A glutamate stands on a helix of the target, a barstar (barnase inhibitor) domain-containing protein from Bacteroidaceae. Around it lie hydrophobic side chains, an aspartate and a loop bearing a pair of serines, and together they form the site for a 113-residue nanobody. Nothing here comes from a binding experiment: every structure and outcome is computed.

Target sequence: MIMDDFKIDIFEQETGNSFPLFYTLNKKETCNLYNHFCDKMNIKELHVSSFELFQRKGVPLNDFNALNEEFKFMNLLSFLKVNCDFIFINWDNFQTIDKMCTQDFSNYFYDIWFPSSDDILLFSFYMDFIIMIRHDGVIYYIK

Starting nanobody: EVQLVESGGGVVQPGGSLRLSCVASRIDFEYNRIAWYRQTPGNQRDWLATIKFRGIKNYADSVKGRFTVSRDNAKNTVYLQMNSLRPEDTALYYCRDLNRGYWGQGTLVTVSS

Modelled complex:
Amino acid sequence: MIMDDFKIDIFEQETGNSFPLFYTLNKKETCNLYNHFCDKMNIKELHVSSFELFQRKGVPLNDFNALNEEFKFMNLLSFLKVNCDFIFINWDNFQTIDKMCTQDFSNYFYDIWFPSSDDILLFSFYMDFIIMIRHDGVIYYIK
Amino acid sequence: EVQLVESGGGVVQPGGSLRLSCVASRIDFEYNRIAWYRQTPGNQRDWLATIKFRGIKNYADSVKGRFTVSRDNAKNTVYLQMNSLRPEDTALYYCRDLNRGYWGQGTLVTVSS
Repeated sequence: MIMDDFKIDIFEQETGNSFPLFYTLNKKETCNLYNHFCDKMNIKELHVSSFELFQRKGVPLNDFNALNEEFKFMNLLSFLKVNCDFIFINWDNFQTIDKMCTQDFSNYFYDIWFPSSDDILLFSFYMDFIIMIRHDGVIYYIK
Repeated sequence: EVQLVESGGGVVQPGGSLRLSCVASRIDFEYNRIAWYRQTPGNQRDWLATIKFRGIKNYADSVKGRFTVSRDNAKNTVYLQMNSLRPEDTALYYCRDLNRGYWGQGTLVTVSS
């Protein structure tokens, strides 16, 4: 699950619609993506949080902020010249990863990423790109 | 942690109005999703209204047109303006920080002749 039932319940309560489809990775799948991440970052294993590491090594993207009124996730991908049919969401140090249609993630972005609360890493399956969106809307990337 | 304190409850006649306040203790309050709920004895808490980032608002059908949620970020306060009150609006009213799931202690509203 992207979150516990809390975010799903809020969405359905407020909109009357079903939450967009997603898949929570199992431990084997999560381990595979962790290994892809370590390879991409040129490390053997994490010794700090994935968010802390990414803030050190990632490129800050000053032209975008997820709190801006005009922000659309698909526009960020277009600006970075990257694309994927499915986006992977790492909520923590590769303990919980959700997969969903990239267009749905963009359409429902603020029902998934809560400002002031959520730090997330976002990536394609083979880590063609990695994007961090920090809880204050600051964005880092590597491609 | 978020701490939430509701106030403004009281006794009012049918057709009357009240404004409830929810004061929060977080410096990043401006971006949090805050909701109002109410509860009658023996029942689950019913969602009433949410105010979100950018001032986006949602209302339950039962209160749409009668209740208005608003936010004053300078005071870290969310308001529920309740108009055209009915006896069935009698309940304990809670605010909730939906970013973290924290509840206030509630404020009682009684609508009676």

Residues are numbered sequentially along each chain, with no antibody numbering scheme. Every replacement is in the binder, and each step is built on and compared with the best design so far.

## Step 1: positions 58 and 98

Problem: What do N58Y in CDR2 and L98Y in CDR3 do?

Solution: The design is predicted to bind more tightly, and both replacements carry forward. Y58 reaches target T15 as well as the E14 that asparagine touched, while Y98 takes over leucine's place against target F6 and I10. Nearby, binder K52 shifts its salt bridge from target E14 to D111, and binder Y37 loses its hydrogen bond to target Q13. The rings may cover the helix better, but neither can be credited alone.

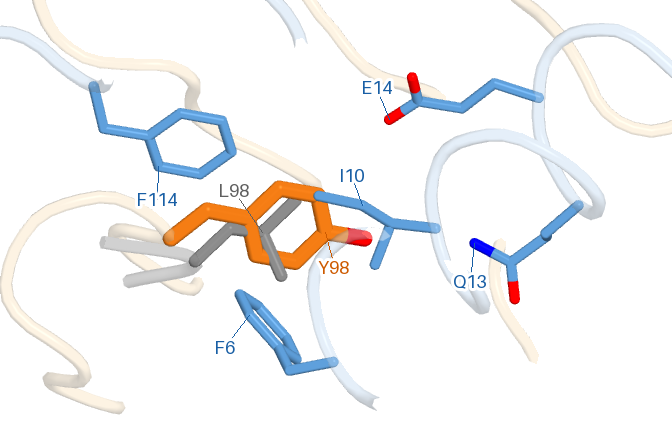
L98Y beside target F6, I10, Q13, E14 and F114, with the old side chain gray, the new one orange and target residues blue. The close-ups each come from a single predicted structure, whose polar contacts are dashed; the text counts only contacts that most of the models share.

## Step 2: positions 31, 50 and 98

Problem: How does the binder fare with Y31T, T50D and Y98W?

Solution: Predicted affinity is much lower, and the set is dropped. The variant has no reliable placement on the target, so its contacts are unknown. In CDR1, Y31 had rested against target L67 and P115; in CDR2, T50 had hydrogen-bonded to target E14. An aspartate there could repel the glutamate, though the smaller T31 or bulkier W98 may also matter.

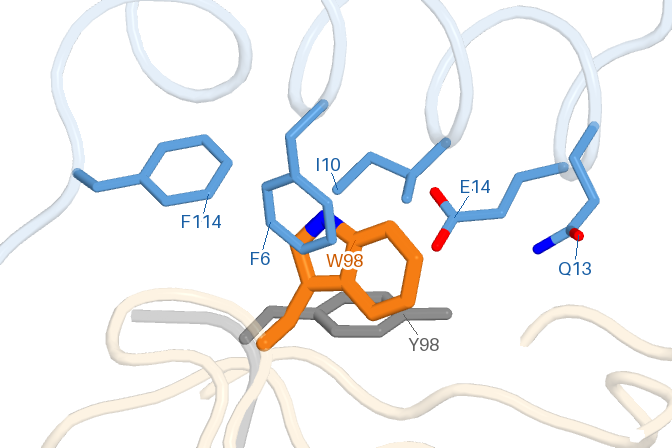
Y98W laid onto the earlier design's pose, near target F6, I10 and Q13.

## Step 3: positions 96, 98 and 100

Problem: What follows from R96Y, Y98F and R100N, all in CDR3?

Solution: This variant is predicted to bind far more weakly and is set aside. Y96 still meets target F6, F98 keeps F6 and I10, and N100 gives up only arginine's faint touch on target S116. These contacts do not explain so large a drop. Removing two positive charges near an acidic target may contribute.

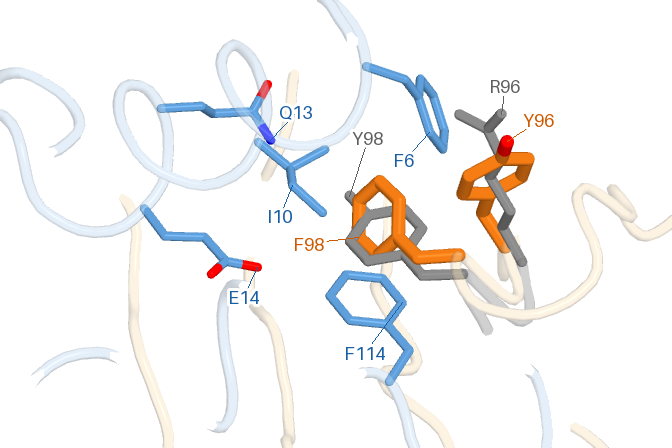
Y98F and R96Y near target F6, I10 and F114.

## Step 4: positions 33, 53 and 58

Problem: What happens with R33S, F53K and Y58R?

Solution: Predicted affinity falls steeply, so none is kept, and the binder's position becomes uncertain. R33 in CDR1 had formed salt bridges with target E14 and D111, which serine cannot do. F53 in CDR2 had lain against target L67 and Y110, an unpromising spot for a charged lysine. Either loss could be costly, and the effect of Y58R cannot be separated from them.

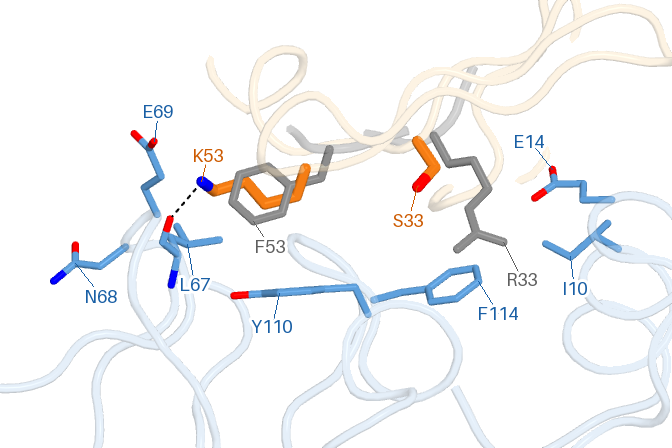
F53K and R33S with target E14, L67 and Y110.

## Step 5: positions 53 and 58

Problem: How do F53M and Y58L compare with the rings they replace?

Solution: Predicted affinity is about the same, and the best design so far stands. M53 preserves the contacts with target L67 and Y110, suggesting that a flexible hydrophobic chain can serve here. L58 keeps target E14 but loses T15, while binder Y98 gains a hydrogen bond to that glutamate.

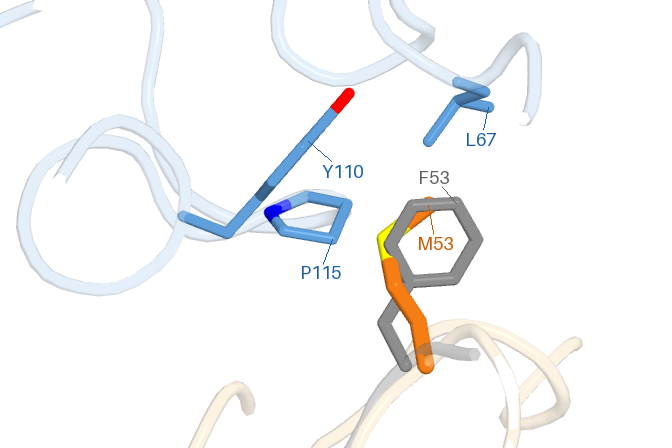
F53M beside target L67, Y110 and P115.

## Step 6: positions 58, 98 and 100

Problem: What is the effect of Y58H, Y98F and R100N?

Solution: The design is predicted to bind more weakly and is not kept. H58 adds a hydrogen bond to the backbone of target E14 but loses T15. F98 stays against target F6 and I10, and N100 makes no lasting contact. Y98F and R100N also appear in step 3, which casts suspicion on the pair without isolating either.

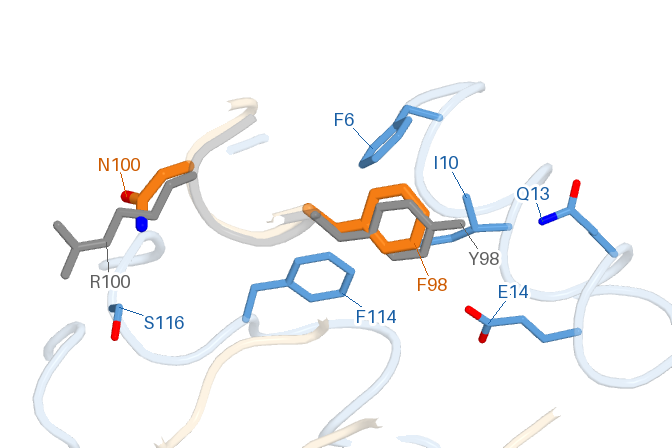
Y98F and R100N with target F6, I10 and S116.

## Step 7: position 98

Problem: What does Y98T do by itself?

Solution: Predicted affinity is much lower, so tyrosine stays. Threonine only grazes target F6, I10 and F114, whereas the ring sat against F6 and I10. Binder N32 and N99 also lose hydrogen bonds to target S116 and S117, respectively, although R100 gains one to the S116 backbone. A short side chain probably leaves this hydrophobic patch underfilled.

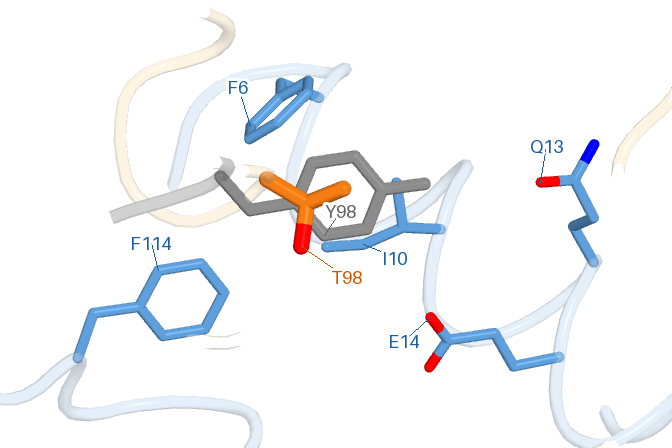
Y98T facing target F6, I10 and F114.

## Step 8: positions 31, 58 and 99

Problem: Where do Y31L, Y58Q and N99L lead?

Solution: The variant is predicted to bind much more weakly and is discarded. No dependable binding geometry emerges. N99 in CDR3 had touched target F114 and hydrogen-bonded to the P115 backbone and S117. Leucine's side chain cannot form hydrogen bonds, which is one possible cause, but the rings at 31 and 58 disappear too.

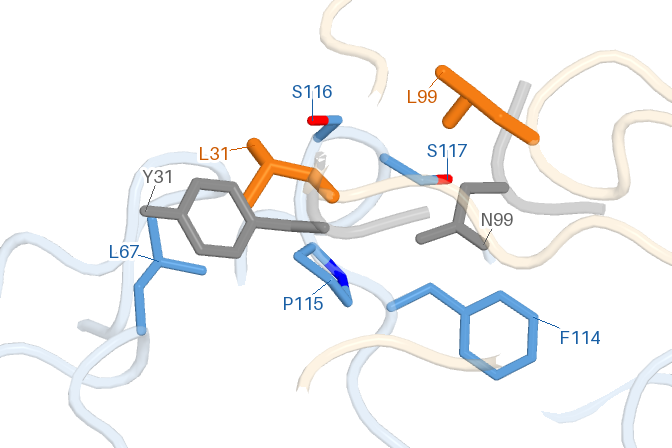
N99L and Y31L near target L67, F114, P115 and S117.

## Step 9: position 100

Problem: How does R100F alone affect the interface?

Solution: Predicted affinity is higher, and F100 joins the best design so far. Arginine only brushed target S116, whereas phenylalanine settles against S117. Binder N99 now hydrogen-bonds to both serines in place of its earlier backbone bond to S117, and binder F53 regains a contact with target P115. The ring may help seat CDR3 against this loop.

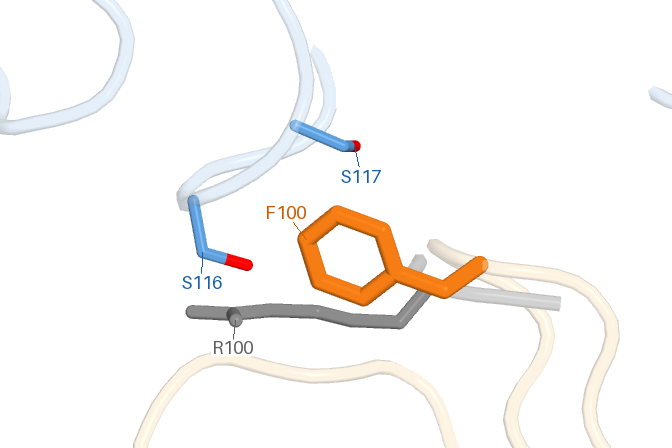
R100F beside target S116 and S117.

## Step 10: position 98

Problem: What if Y98L restores the starting residue?

Solution: The design is predicted to bind more weakly, and tyrosine is retained. Leucine still touches target F6 and I10 but cannot make the hydrogen bond to target Q13 that Y98 now forms. Binder N99 also loses its bonds to target S116 and S117. Tyrosine seems to suit this spot by combining hydrophobic bulk with a polar tip.

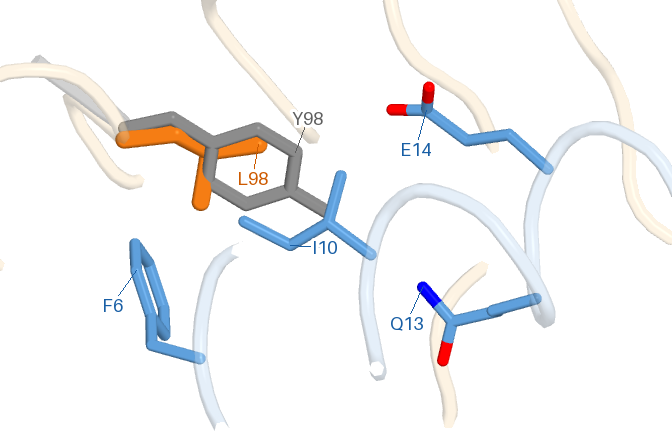
Y98L against target F6, I10 and Q13.

## Step 11: positions 31, 58 and 98

Problem: What comes of Y31R, Y58V and Y98P?

Solution: Predicted affinity drops sharply, and all three are rejected. R31 keeps tyrosine's contacts with target L67 and P115, while V58 loses target T15. P98 holds target F6 but loses I10 and Q13, and binder N99 again lets go of the serines. Proline's small size and constrained backbone make it a plausible, unconfirmed cause.

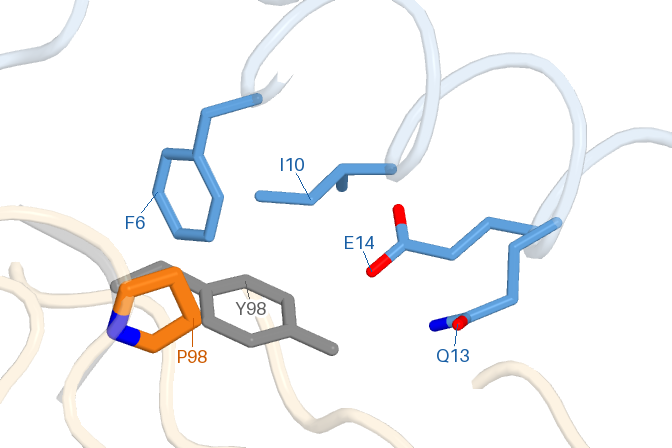
Y98P near target F6, I10 and Q13.

## Step 12: position 58

Problem: What does Y58D do next to target E14?

Solution: Predicted affinity is essentially unchanged, and Y58 remains. Aspartate loses target T15 and brings a negative charge close to E14, which would normally be unfavorable. However, binder W47 and Y98 gain hydrogen bonds to that glutamate and may compensate. Position 58 appears tolerant.

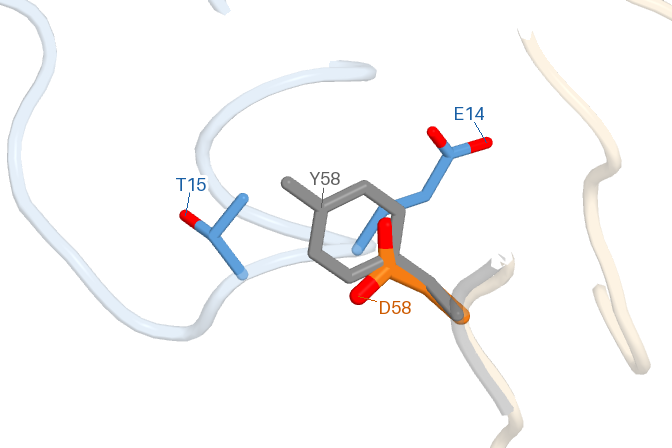
Y58D beside target E14 and T15.

## Step 13: positions 54 and 99

Problem: How do R54H in CDR2 and N99S in CDR3 perform together?

Solution: The pair is predicted to bind more weakly and is left behind. R54 had hydrogen-bonded to target Y110 and the backbone of N68 and E69. H54 still touches E69 but bonds to the L67 backbone instead and loses Y110. S99 keeps bonds to target P115 and, through its own backbone, S117, but loses F114 and S116. Either replacement could be responsible.

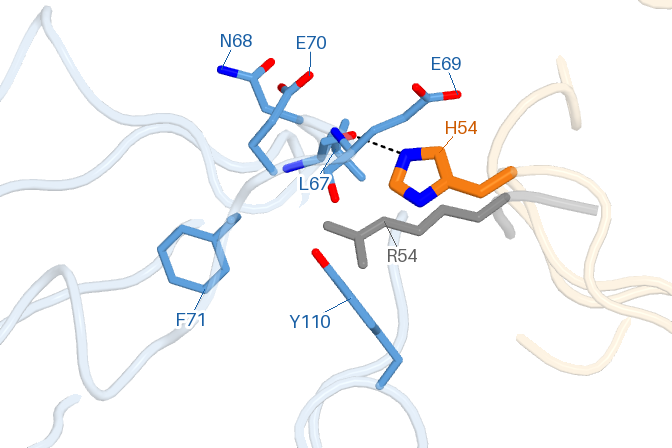
R54H among target L67, N68, E69 and Y110.

## Step 14: positions 54, 58 and 98

Problem: What results from R54L, Y58N and Y98E?

Solution: Predicted affinity is far lower, and the best design so far is unchanged. L54 touches only target E69, and N58 hardly reaches target E14. E98 keeps target I10 but loses F6 and Q13, while binder N99 loses its serine bonds. Placing a carboxylate on a hydrophobic patch, close to the like charge of E14, is a likely contributor.

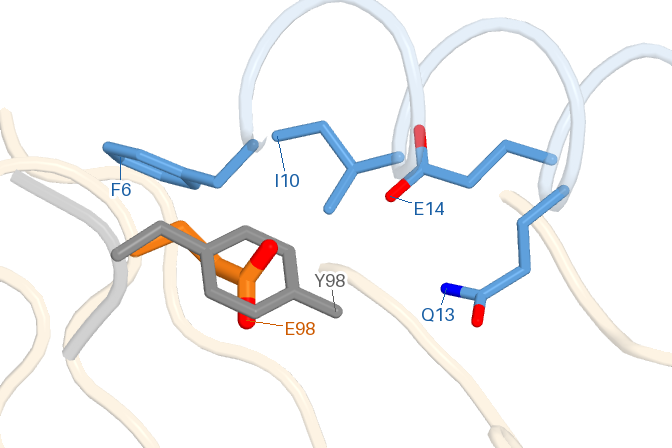
Y98E with target F6, I10, Q13 and E14.

## Step 15: positions 52, 54 and 56

Problem: What do K52R, R54L and I56V, all in CDR2, bring?

Solution: The design is predicted to bind more tightly, and all three carry forward. R52 maintains lysine's salt bridge to target D111. L54 lies against target E69 and Y110 without arginine's hydrogen bonds, so those bonds appear dispensable here. Position 56 has no stable target contact before or after. The contacts leave the source of the gain unclear.

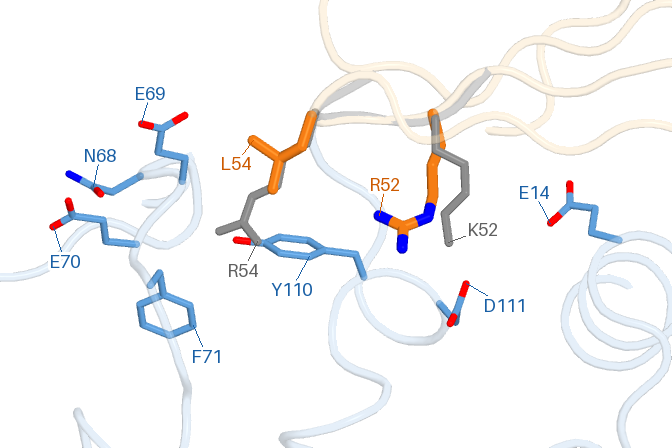
R54L and K52R near target E69, Y110 and D111.

## Step 16: positions 58 and 99

Problem: How does the binder respond to Y58N and N99H?

Solution: It is predicted to bind much more weakly, so neither is adopted. N58 keeps target E14 but loses T15. H99 touches target F114 and P115 and retains the backbone bond to P115, yet loses the bonds to S116 and S117. Given the tolerance seen at 58, histidine is the likelier cause, though it is not tested alone.

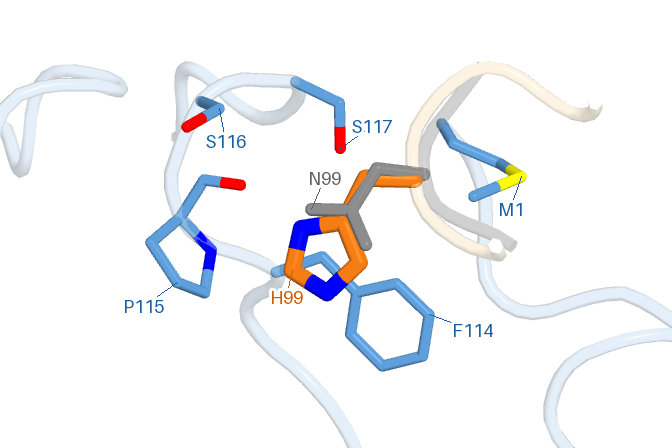
N99H beside target F114, P115, S116 and S117.

## Step 17: positions 50 and 52

Problem: What changes with T50V and R52H?

Solution: Predicted affinity is much lower, and the pair is dropped. Valine resembles threonine in shape and still touches target E14, but lacks the hydroxyl that bonded to it. H52 hydrogen-bonds to E14 while giving up the salt bridge to target D111. Binder N32 and N99 also lose bonds to target S116 and S117, respectively. The acidic pair probably needs the polar partners it had.

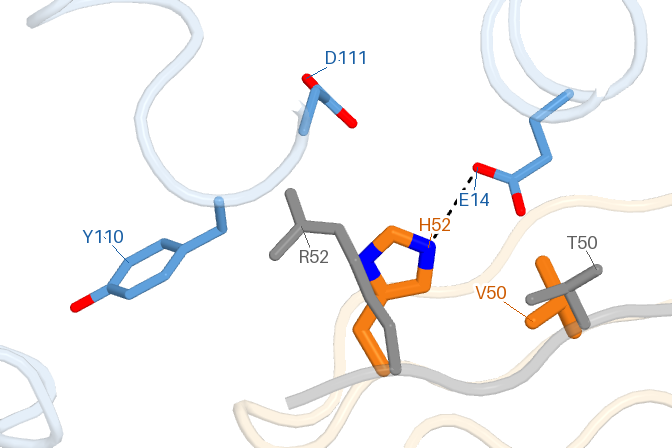
T50V and R52H with target E14, Y110 and D111.

## What the target wants

The overall best is the design from step 15, carrying K52R, R54L, I56V, N58Y, L98Y and R100F. Its modelled interface is confident, and it is predicted to bind much more tightly than the starting nanobody.

Final nanobody: EVQLVESGGGVVQPGGSLRLSCVASRIDFEYNRIAWYRQTPGNQRDWLATIRFLGVKYYADSVKGRFTVSRDNAKNTVYLQMNSLRPEDTALYYCRDYNFGYWGQGTLVTVSS

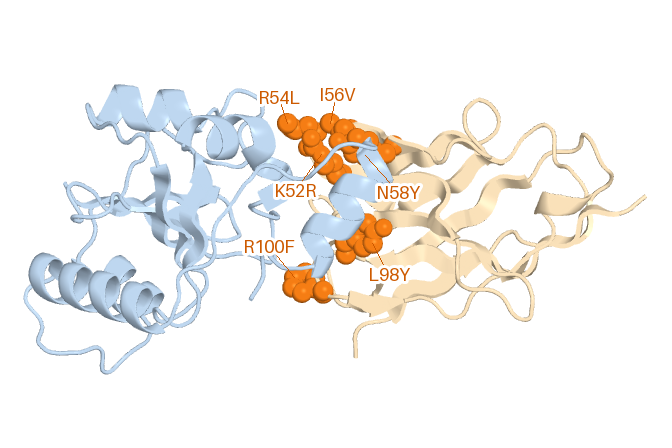
The whole final complex, with the target pale blue, the binder pale orange and side chains that differ from the start as orange spheres.

The clearest preferences, each backed by single replacements, lie in CDR3. The predictions favor tyrosine at binder position 98, covering target F6 and I10 and bonding to Q13, and phenylalanine over arginine at 100, against target S117.

The remaining preferences are inferred mostly from combined replacements. Target E14 and D111 favor positive partners at binder 33 and 52 and a hydroxyl at 50. The target's P115 to S117 loop favors asparagine at binder 99, supported by binder N32. Target L67, Y110 and P115 suit the hydrophobic surfaces of binder Y31 and F53, with methionine also tolerated at 53 and leucine accommodated at 54. Position 58 is comparatively forgiving.

The predictions argue against a small or acidic side chain at 98, against stripping the binder's positive and hydrogen-bonding groups from around the acidic pair, and against replacements that loosen N99's hold on the target's serines.